Biochemist: The target is an AAA family ATPase from Bacteroidales.

Target sequence: MKTCVFITGTNSVGKTTLAKALIERFGGIKETAKELTFCNDSRVCFAGRYRDENRFGGVDALNCTRVLPDVVAKGLERCEVIFCEGSYLDTFGMNLTDAMFKAQRHLIVFLYADSKTIHSRLLLRGKKGVSYQTLPKQKRACQAAGKWAEIGVPVLCFNTGIMTVEEEIEQICIKLRSICKNG

Starting minibinder: MKKPEKLDKEKAKEIAKYVKEGDLDAVLELLARYVEGENVVRLFSLAERYIKTGDEKIFKKIIKILERL

Structure prediction before any mutation:
Amino acid sequence: MKTCVFITGTNSVGKTTLAKALIERFGGIKETAKELTFCNDSRVCFAGRYRDENRFGGVDALNCTRVLPDVVAKGLERCEVIFCEGSYLDTFGMNLTDAMFKAQRHLIVFLYADSKTIHSRLLLRGKKGVSYQTLPKQKRACQAAGKWAEIGVPVLCFNTGIMTVEEEIEQICIKLRSICKNG
Amino acid sequence: MKKPEKLDKEKAKEIAKYVKEGDLDAVLELLARYVEGENVVRLFSLAERYIKTGDEKIFKKIIKILERL
Repeated sequence: MKTCVFITGTNSVGKTTLAKALIERFGGIKETAKELTFCNDSRVCFAGRYRDENRFGGVDALNCTRVLPDVVAKGLERCEVIFCEGSYLDTFGMNLTDAMFKAQRHLIVFLYADSKTIHSRLLLRGKKGVSYQTLPKQKRACQAAGKWAEIGVPVLCFNTGIMTVEEEIEQICIKLRSICKNG
Repeated sequence: MKKPEKLDKEKAKEIAKYVKEGDLDAVLELLARYVEGENVVRLFSLAERYIKTGDEKIFKKIIKILERL
């Protein structure tokens, strides 16, 4: 049985940090394709790319979200679990539901933080400070998480101003074991 | 794990005030600061539905959840 996980949240909330740490937890990158990153743990892949440090990673590196259902299906031909991470996942709509439901098991991991935490992270990364779009995007991501929950998809919610990446990974792994057990 | 700021009765009243005012940005900011885990999404979704429908049963549910935190 196949699993699809969306890691969501506004920019600088910690999505890419978590995704890269998960990749390392699954043995690091074995192979990178244009649309998929395969881990040394052969059961696990990620949508998009994680080697180009100067470009958007994950799903945000895809040309548009319309290709995501095919990318997920392709990753799950080879792997048991696909992770999708990116700001474009912060909405709710047909392209995203089509992608998520390529798998039999589903999970949303919604990352959030208060405005002070997000602001300081953007400044530390050399950005021009908080974009006026960052907090509206967090609101949209929260709305989307609620819509996923309404249709029965499990949602984990992590405050990245409080939780460490290691704690986030542990909770994800616990939840994945629980989801697969019921299948 | 760092401990979050505790949700006290004053902050719960402030969240409820912003729900009544329809200020979802303020609601989310307070939820992100004082509320943990699934209740952030749950309370925000209920607040959004209250604002759209005016259904006072939804507001009472929000208050009940806030009182239990």

Structural biologist: All structures and binding outcomes here are computed, not measured.

Biochemist: The binder's Leu28 packs against target Gln138, Lys139 and Cys142, and its Glu48 hydrogen-bonds to target Gln143. L28Q with E48Q: good idea or bad idea?

Structural biologist: Bad idea; predicted binding drops. Gln48 keeps the hydrogen bond, but Gln28 loses Gln138. A polar amide may suit that spot less than leucine, though the mutations aren't separated.

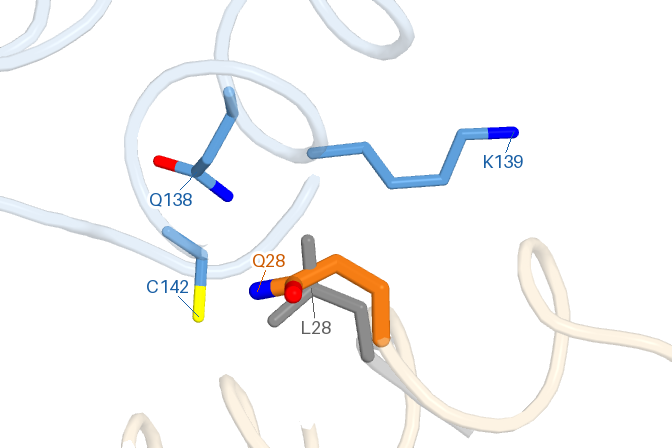
L28Q beside target Gln138, Lys139 and Cys142, with the old side chain gray, the new one orange and target residues blue. These views use one predicted model apiece and draw its polar contacts as dashes; the discussion ignores those that don't recur across predictions.

Biochemist: Binder Phe44 lies against target Lys139, Cys142 and Gln143, the last shared with Glu48. Estimate the effect of F44N with E48K.

Structural biologist: It likely impairs binding severely. Asn44 reaches only Cys142, Lys48 touches Gln143 without hydrogen bonding, and binder Met1 leaves target Ile162 and Met163. Losing the ring's broad surface plausibly contributes.

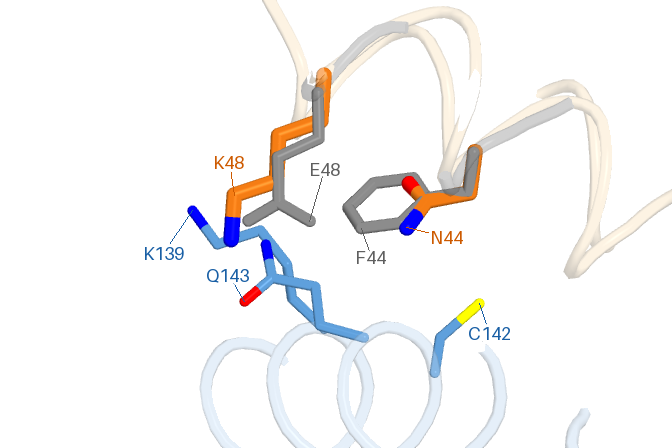
F44N and E48K with target Lys139, Cys142 and Gln143.

Biochemist: Rate E38F with E48I. Binder Glu38 only grazes target Val155 and Cys157, and Glu48 has its Gln143 hydrogen bond.

Structural biologist: Beneficial, most likely, and this becomes the running best. Phe38 covers target Ala149, Val155 and Cys157, a nonpolar patch that should suit a ring better than a carboxylate. Ile48 still packs on Gln143, so that hydrogen bond appears dispensable. The pair shares the credit.

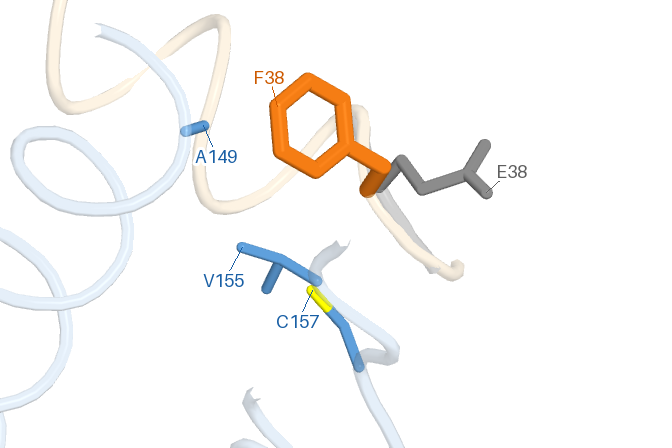
E38F with target Ala149, Val155 and Cys157.

Biochemist: How would binding shift with L24Y, E36S, V41I and F44Y? Binder Leu24 and Glu36 brush target Lys139 and Tyr112, respectively. Val41 sits on target Phe110, Ala145 and Cys157, and Phe44 on Lys139 and Cys142.

Structural biologist: It would likely weaken sharply. Ile41 and Tyr44 touch more of the target, but Phe38 comes off Val155 and Cys157. Extra bulk may displace it, though any of the four could be responsible.

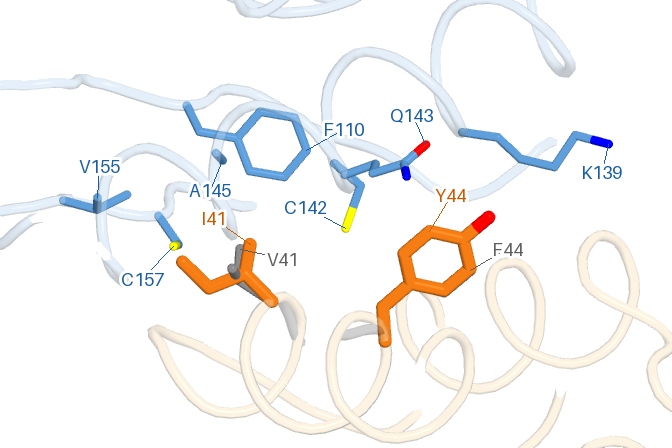
V41I and F44Y amid target Phe110, Lys139, Cys142, Gln143, Ala145, Val155 and Cys157.

Biochemist: Binder Arg33 forms a salt bridge with target Asp114, while Gly37 skims target Tyr112 and Cys157. How does R33K with G37R compare with the running best?

Structural biologist: It falls far short in the prediction. Arg37 reaches target Met163 and hydrogen-bonds to Gln171, but Lys33 loses the bridge and Phe38 leaves its whole patch. A long side chain replacing glycine may reposition the loop and the adjoining helix.

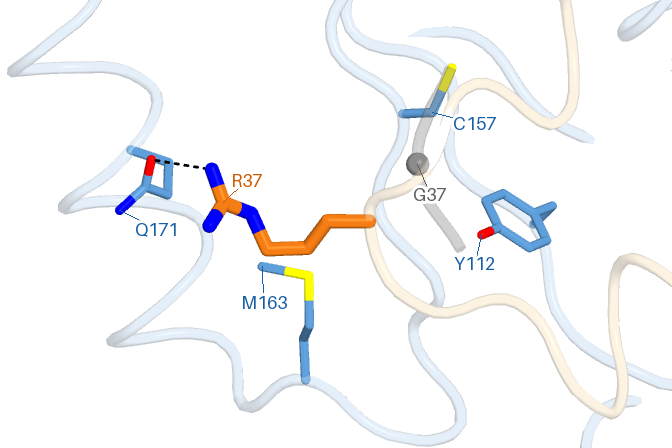
G37R with target Tyr112, Cys157, Met163 and Gln171.

Biochemist: L28G with V41F: good or bad? Binder Leu28 rests on target Gln138, Lys139 and Cys142, and Val41 on Phe110, Ala145 and Cys157.

Structural biologist: Very bad for predicted binding. The model cannot place the binder reliably, so there are no contacts to interpret. Glycine removes packing and can destabilize a helix, while phenylalanine may overfill valine's space.

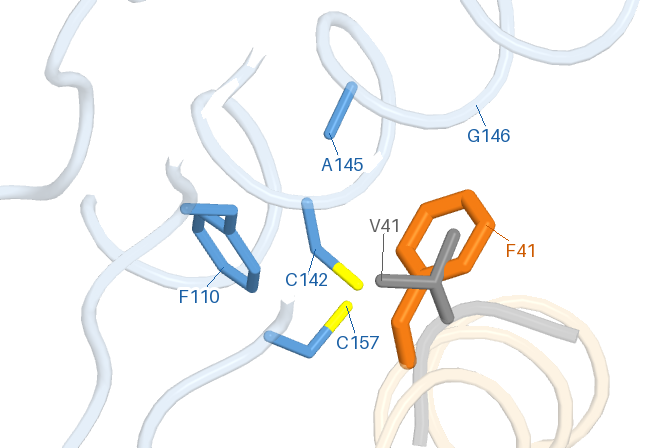
V41F with target Phe110, Cys142, Ala145, Gly146 and Cys157.

Biochemist: Estimate the effect of M1F with F44H. Binder Met1 touches target Ile162 and Glu167; Phe44 touches Lys139 and Cys142.

Structural biologist: It likely impairs binding. Phe1 keeps only Glu167, while His44 retains both partners and adds Gln143. Histidine's greater polarity could be the cost, or the lost Ile162 contact.

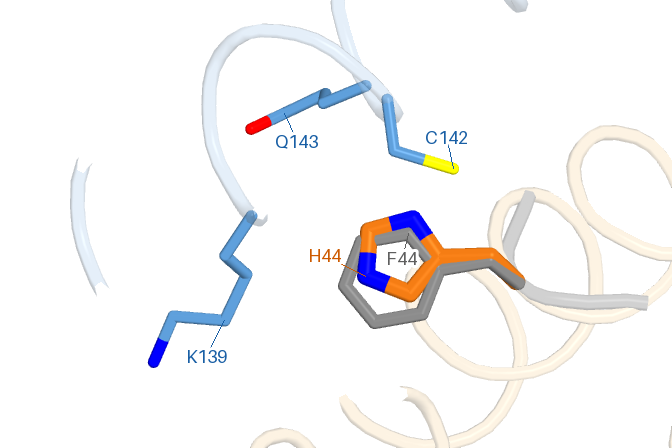
F44H with target Lys139, Cys142 and Gln143.

Biochemist: Rate K2P, P4Q, A26N and R49K together. Binder Lys2 and Pro4 pack on target Ile162, with Lys2 adding a backbone hydrogen bond. Ala26 has no steady partner, and Arg49 pairs with target Glu150.

Structural biologist: Beneficial, most likely, so all four join the running best. Lys49 keeps the salt bridge, Asn26 has no stable contact, Pro2 and Gln4 merely graze the target, and Met1 gains target Thr164. These contacts don't explain the improvement.

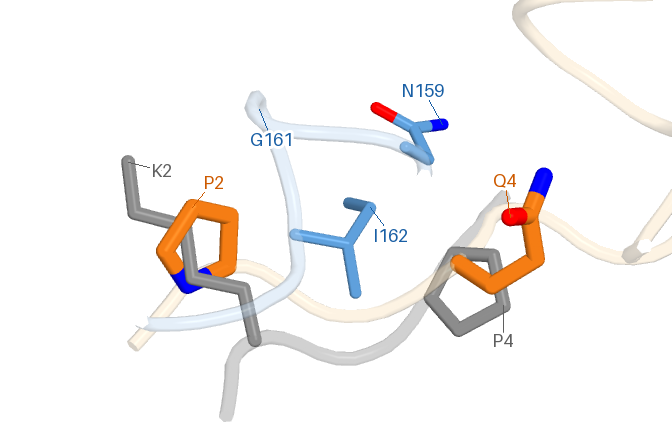
K2P and P4Q near target Asn159, Gly161 and Ile162.

Biochemist: How would binding shift with K3P and D25S? Binder Lys3 brushes target Ile162, and Asp25 makes a salt bridge with target Lys139.

Structural biologist: It would probably not shift, and the running best stays. Pro3 has no lasting contact, while Ser25 hydrogen-bonds to Lys139, perhaps compensating for the lost charge pair.

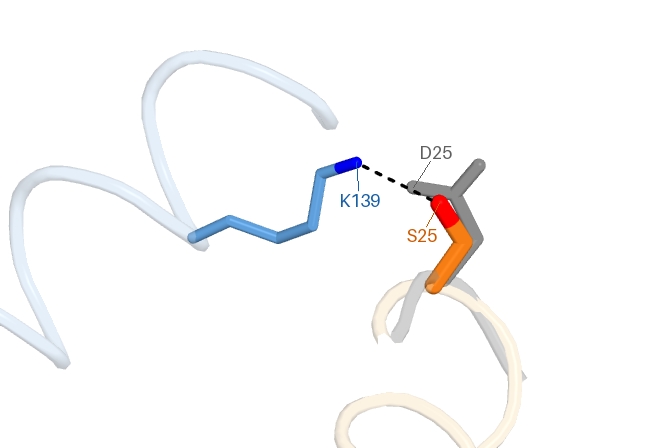
D25S beside target Lys139.

Biochemist: Binder Pro2 skims target Gly161 and Ile162, and Phe44 rests on Lys139 and Cys142. How does P2D with F44L compare?

Structural biologist: It falls short of the running best in predicted affinity. Asp2 remains peripheral, and Leu44 holds Cys142 but loses Lys139. Hydrophobicity alone may not replace a flat ring lying along lysine's carbon chain.

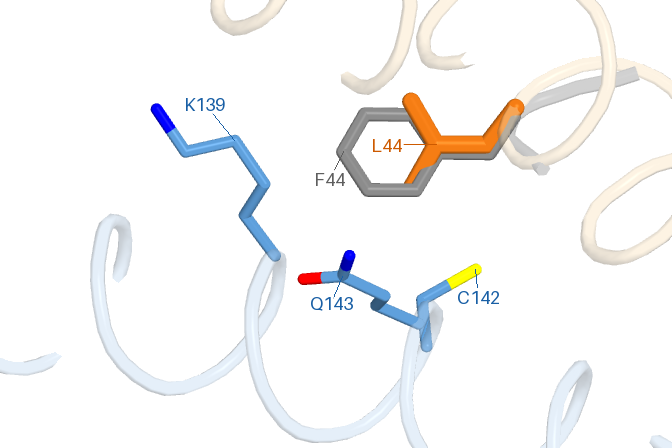
F44L with target Lys139, Cys142 and Gln143.

Biochemist: L24M with K52H: good idea or bad? Binder Leu24 and Lys52 only graze target Lys139 and Gln143, respectively.

Structural biologist: Neither, really. Predicted binding holds steady, and neither is kept. Met24 stays marginal, His52 has no steady partner, and Met1 leaves Thr164. These edge contacts seem to contribute little.

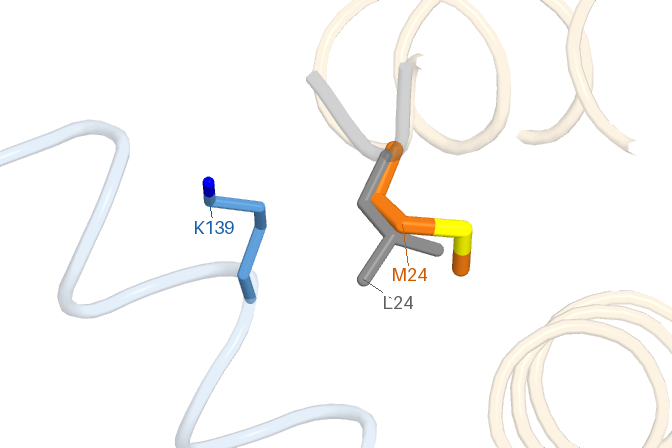
L24M near target Lys139.

Biochemist: Estimate the effect of M1L with E29Q. Binder Met1 touches target Thr164. Glu29 hydrogen-bonds to target Ser115 but sits near the like-charged Asp114.

Structural biologist: It likely maintains binding, leaving the running best unchanged. Leu1 adds target Ile162 and Met163. Gln29 removes the charge repulsion but loses the hydrogen bond to Ser115's backbone, so gains and losses may cancel.

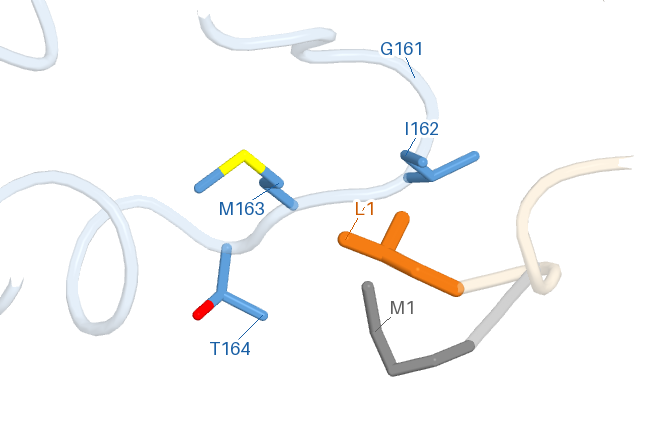
M1L with target Gly161, Ile162, Met163 and Thr164.

Biochemist: Rate L24D, A32F, V41Q and I48L. Binder Leu24 brushes Lys139, and Ala32 packs on target Tyr112 and Asp114, with a backbone hydrogen bond to Asn159. Val41 contacts Phe110, Ala145 and Cys157; Ile48 contacts Gln143.

Structural biologist: Harmful, most likely. Asp24 gains a salt bridge to Lys139, Phe32 adds Phe110 and Gln138, and Leu48 keeps Gln143. But Gln41 retains only Cys157, and a polar group in that nonpolar site may outweigh the gains.

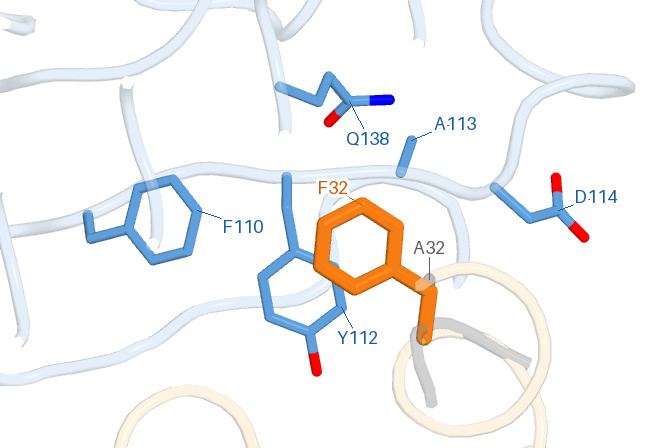
A32F with target Phe110, Tyr112, Ala113, Asp114 and Gln138.

Biochemist: How would binding shift with E36D and V40F? Binder Glu36 skims target Tyr112, and Val40 packs against it.

Structural biologist: It would likely weaken greatly. Asp36 remains marginal, while Phe40 extends to target Phe110 and Cys142, and Asp25 loses its packing against Lys139. The ring may wedge the surfaces apart, though the contacts don't establish that.

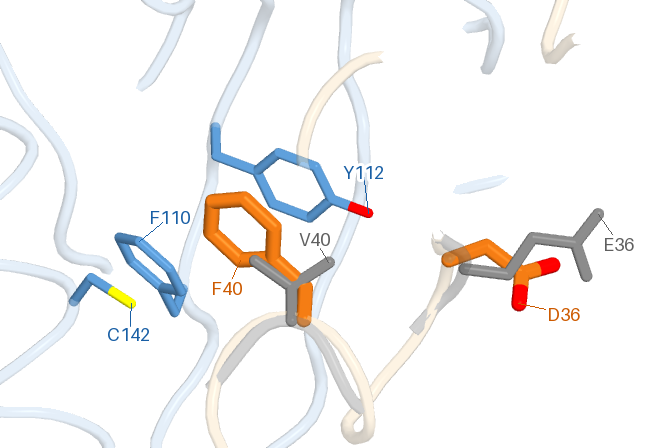
V40F and E36D with target Phe110, Tyr112 and Cys142.

Biochemist: How does D25E, A32S, F38E and V40M compare with the running best? Binder Asp25 pairs with Lys139, Ala32 touches Tyr112 and Asp114, Phe38 covers Ala149, Val155 and Cys157, and Val40 meets Tyr112.

Structural biologist: Its predicted affinity falls far short. Glu25 keeps the bridge, Ser32 loses Asp114, and Met40 reaches Phe110 and Cys142. Glu38 gives up nearly the whole nonpolar patch, a plausible cause, although crowding at position 40 could contribute too.

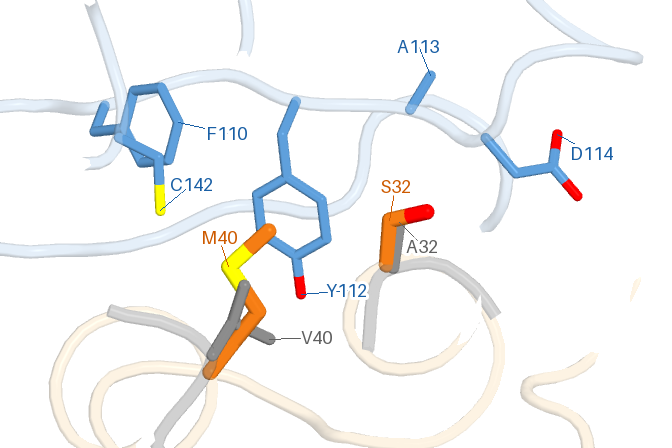
A32S and V40M with target Phe110, Tyr112, Ala113, Asp114 and Cys142.

Biochemist: Which design comes out best overall?

Structural biologist: The one carrying E38F and E48I plus K2P, P4Q, A26N and R49K. It is predicted to bind better than the start, with a confidently modelled interface.

Final sequence: MPKQEKLDKEKAKEIAKYVKEGDLDNVLELLARYVEGFNVVRLFSLAIKYIKTGDEKIFKKIIKILERL

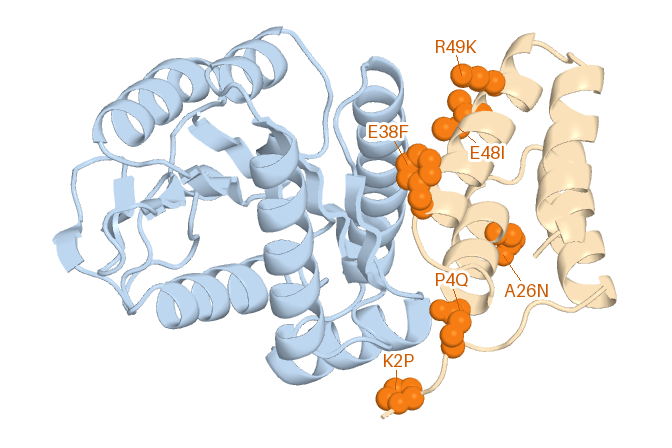
The final complex, with the target pale blue, the binder pale orange and side chains differing from the start as orange spheres.

Biochemist: What does this target want from a binder?

Structural biologist: The predictions favor closely fitted nonpolar side chains on the binder's second and third helices. Phe38 covers target Ala149, Val155 and Cys157, Leu28 and Phe44 share Lys139 and Cys142, and Ile48 meets Gln143. Compact residues fit between them, with Ala32 and Val40 against target Tyr112, and Val41 against Phe110, Ala145 and Cys157.

Around that core, the favored design pairs binder Arg33 with target Asp114 and Lys49 with Glu150, and offers polar partners to Lys139 and Ser115 at positions 25 and 29. Binder positions 1, 3, 24 and 52 look more tolerant.

The predictions disfavor replacing Leu28, Phe38 or Phe44, enlarging Gly37 or Val40, and putting bulkier or polar residues at 41, although each was tried only alongside other mutations. Extra contacts alone do not ensure better predicted binding, especially when Phe38 leaves its patch.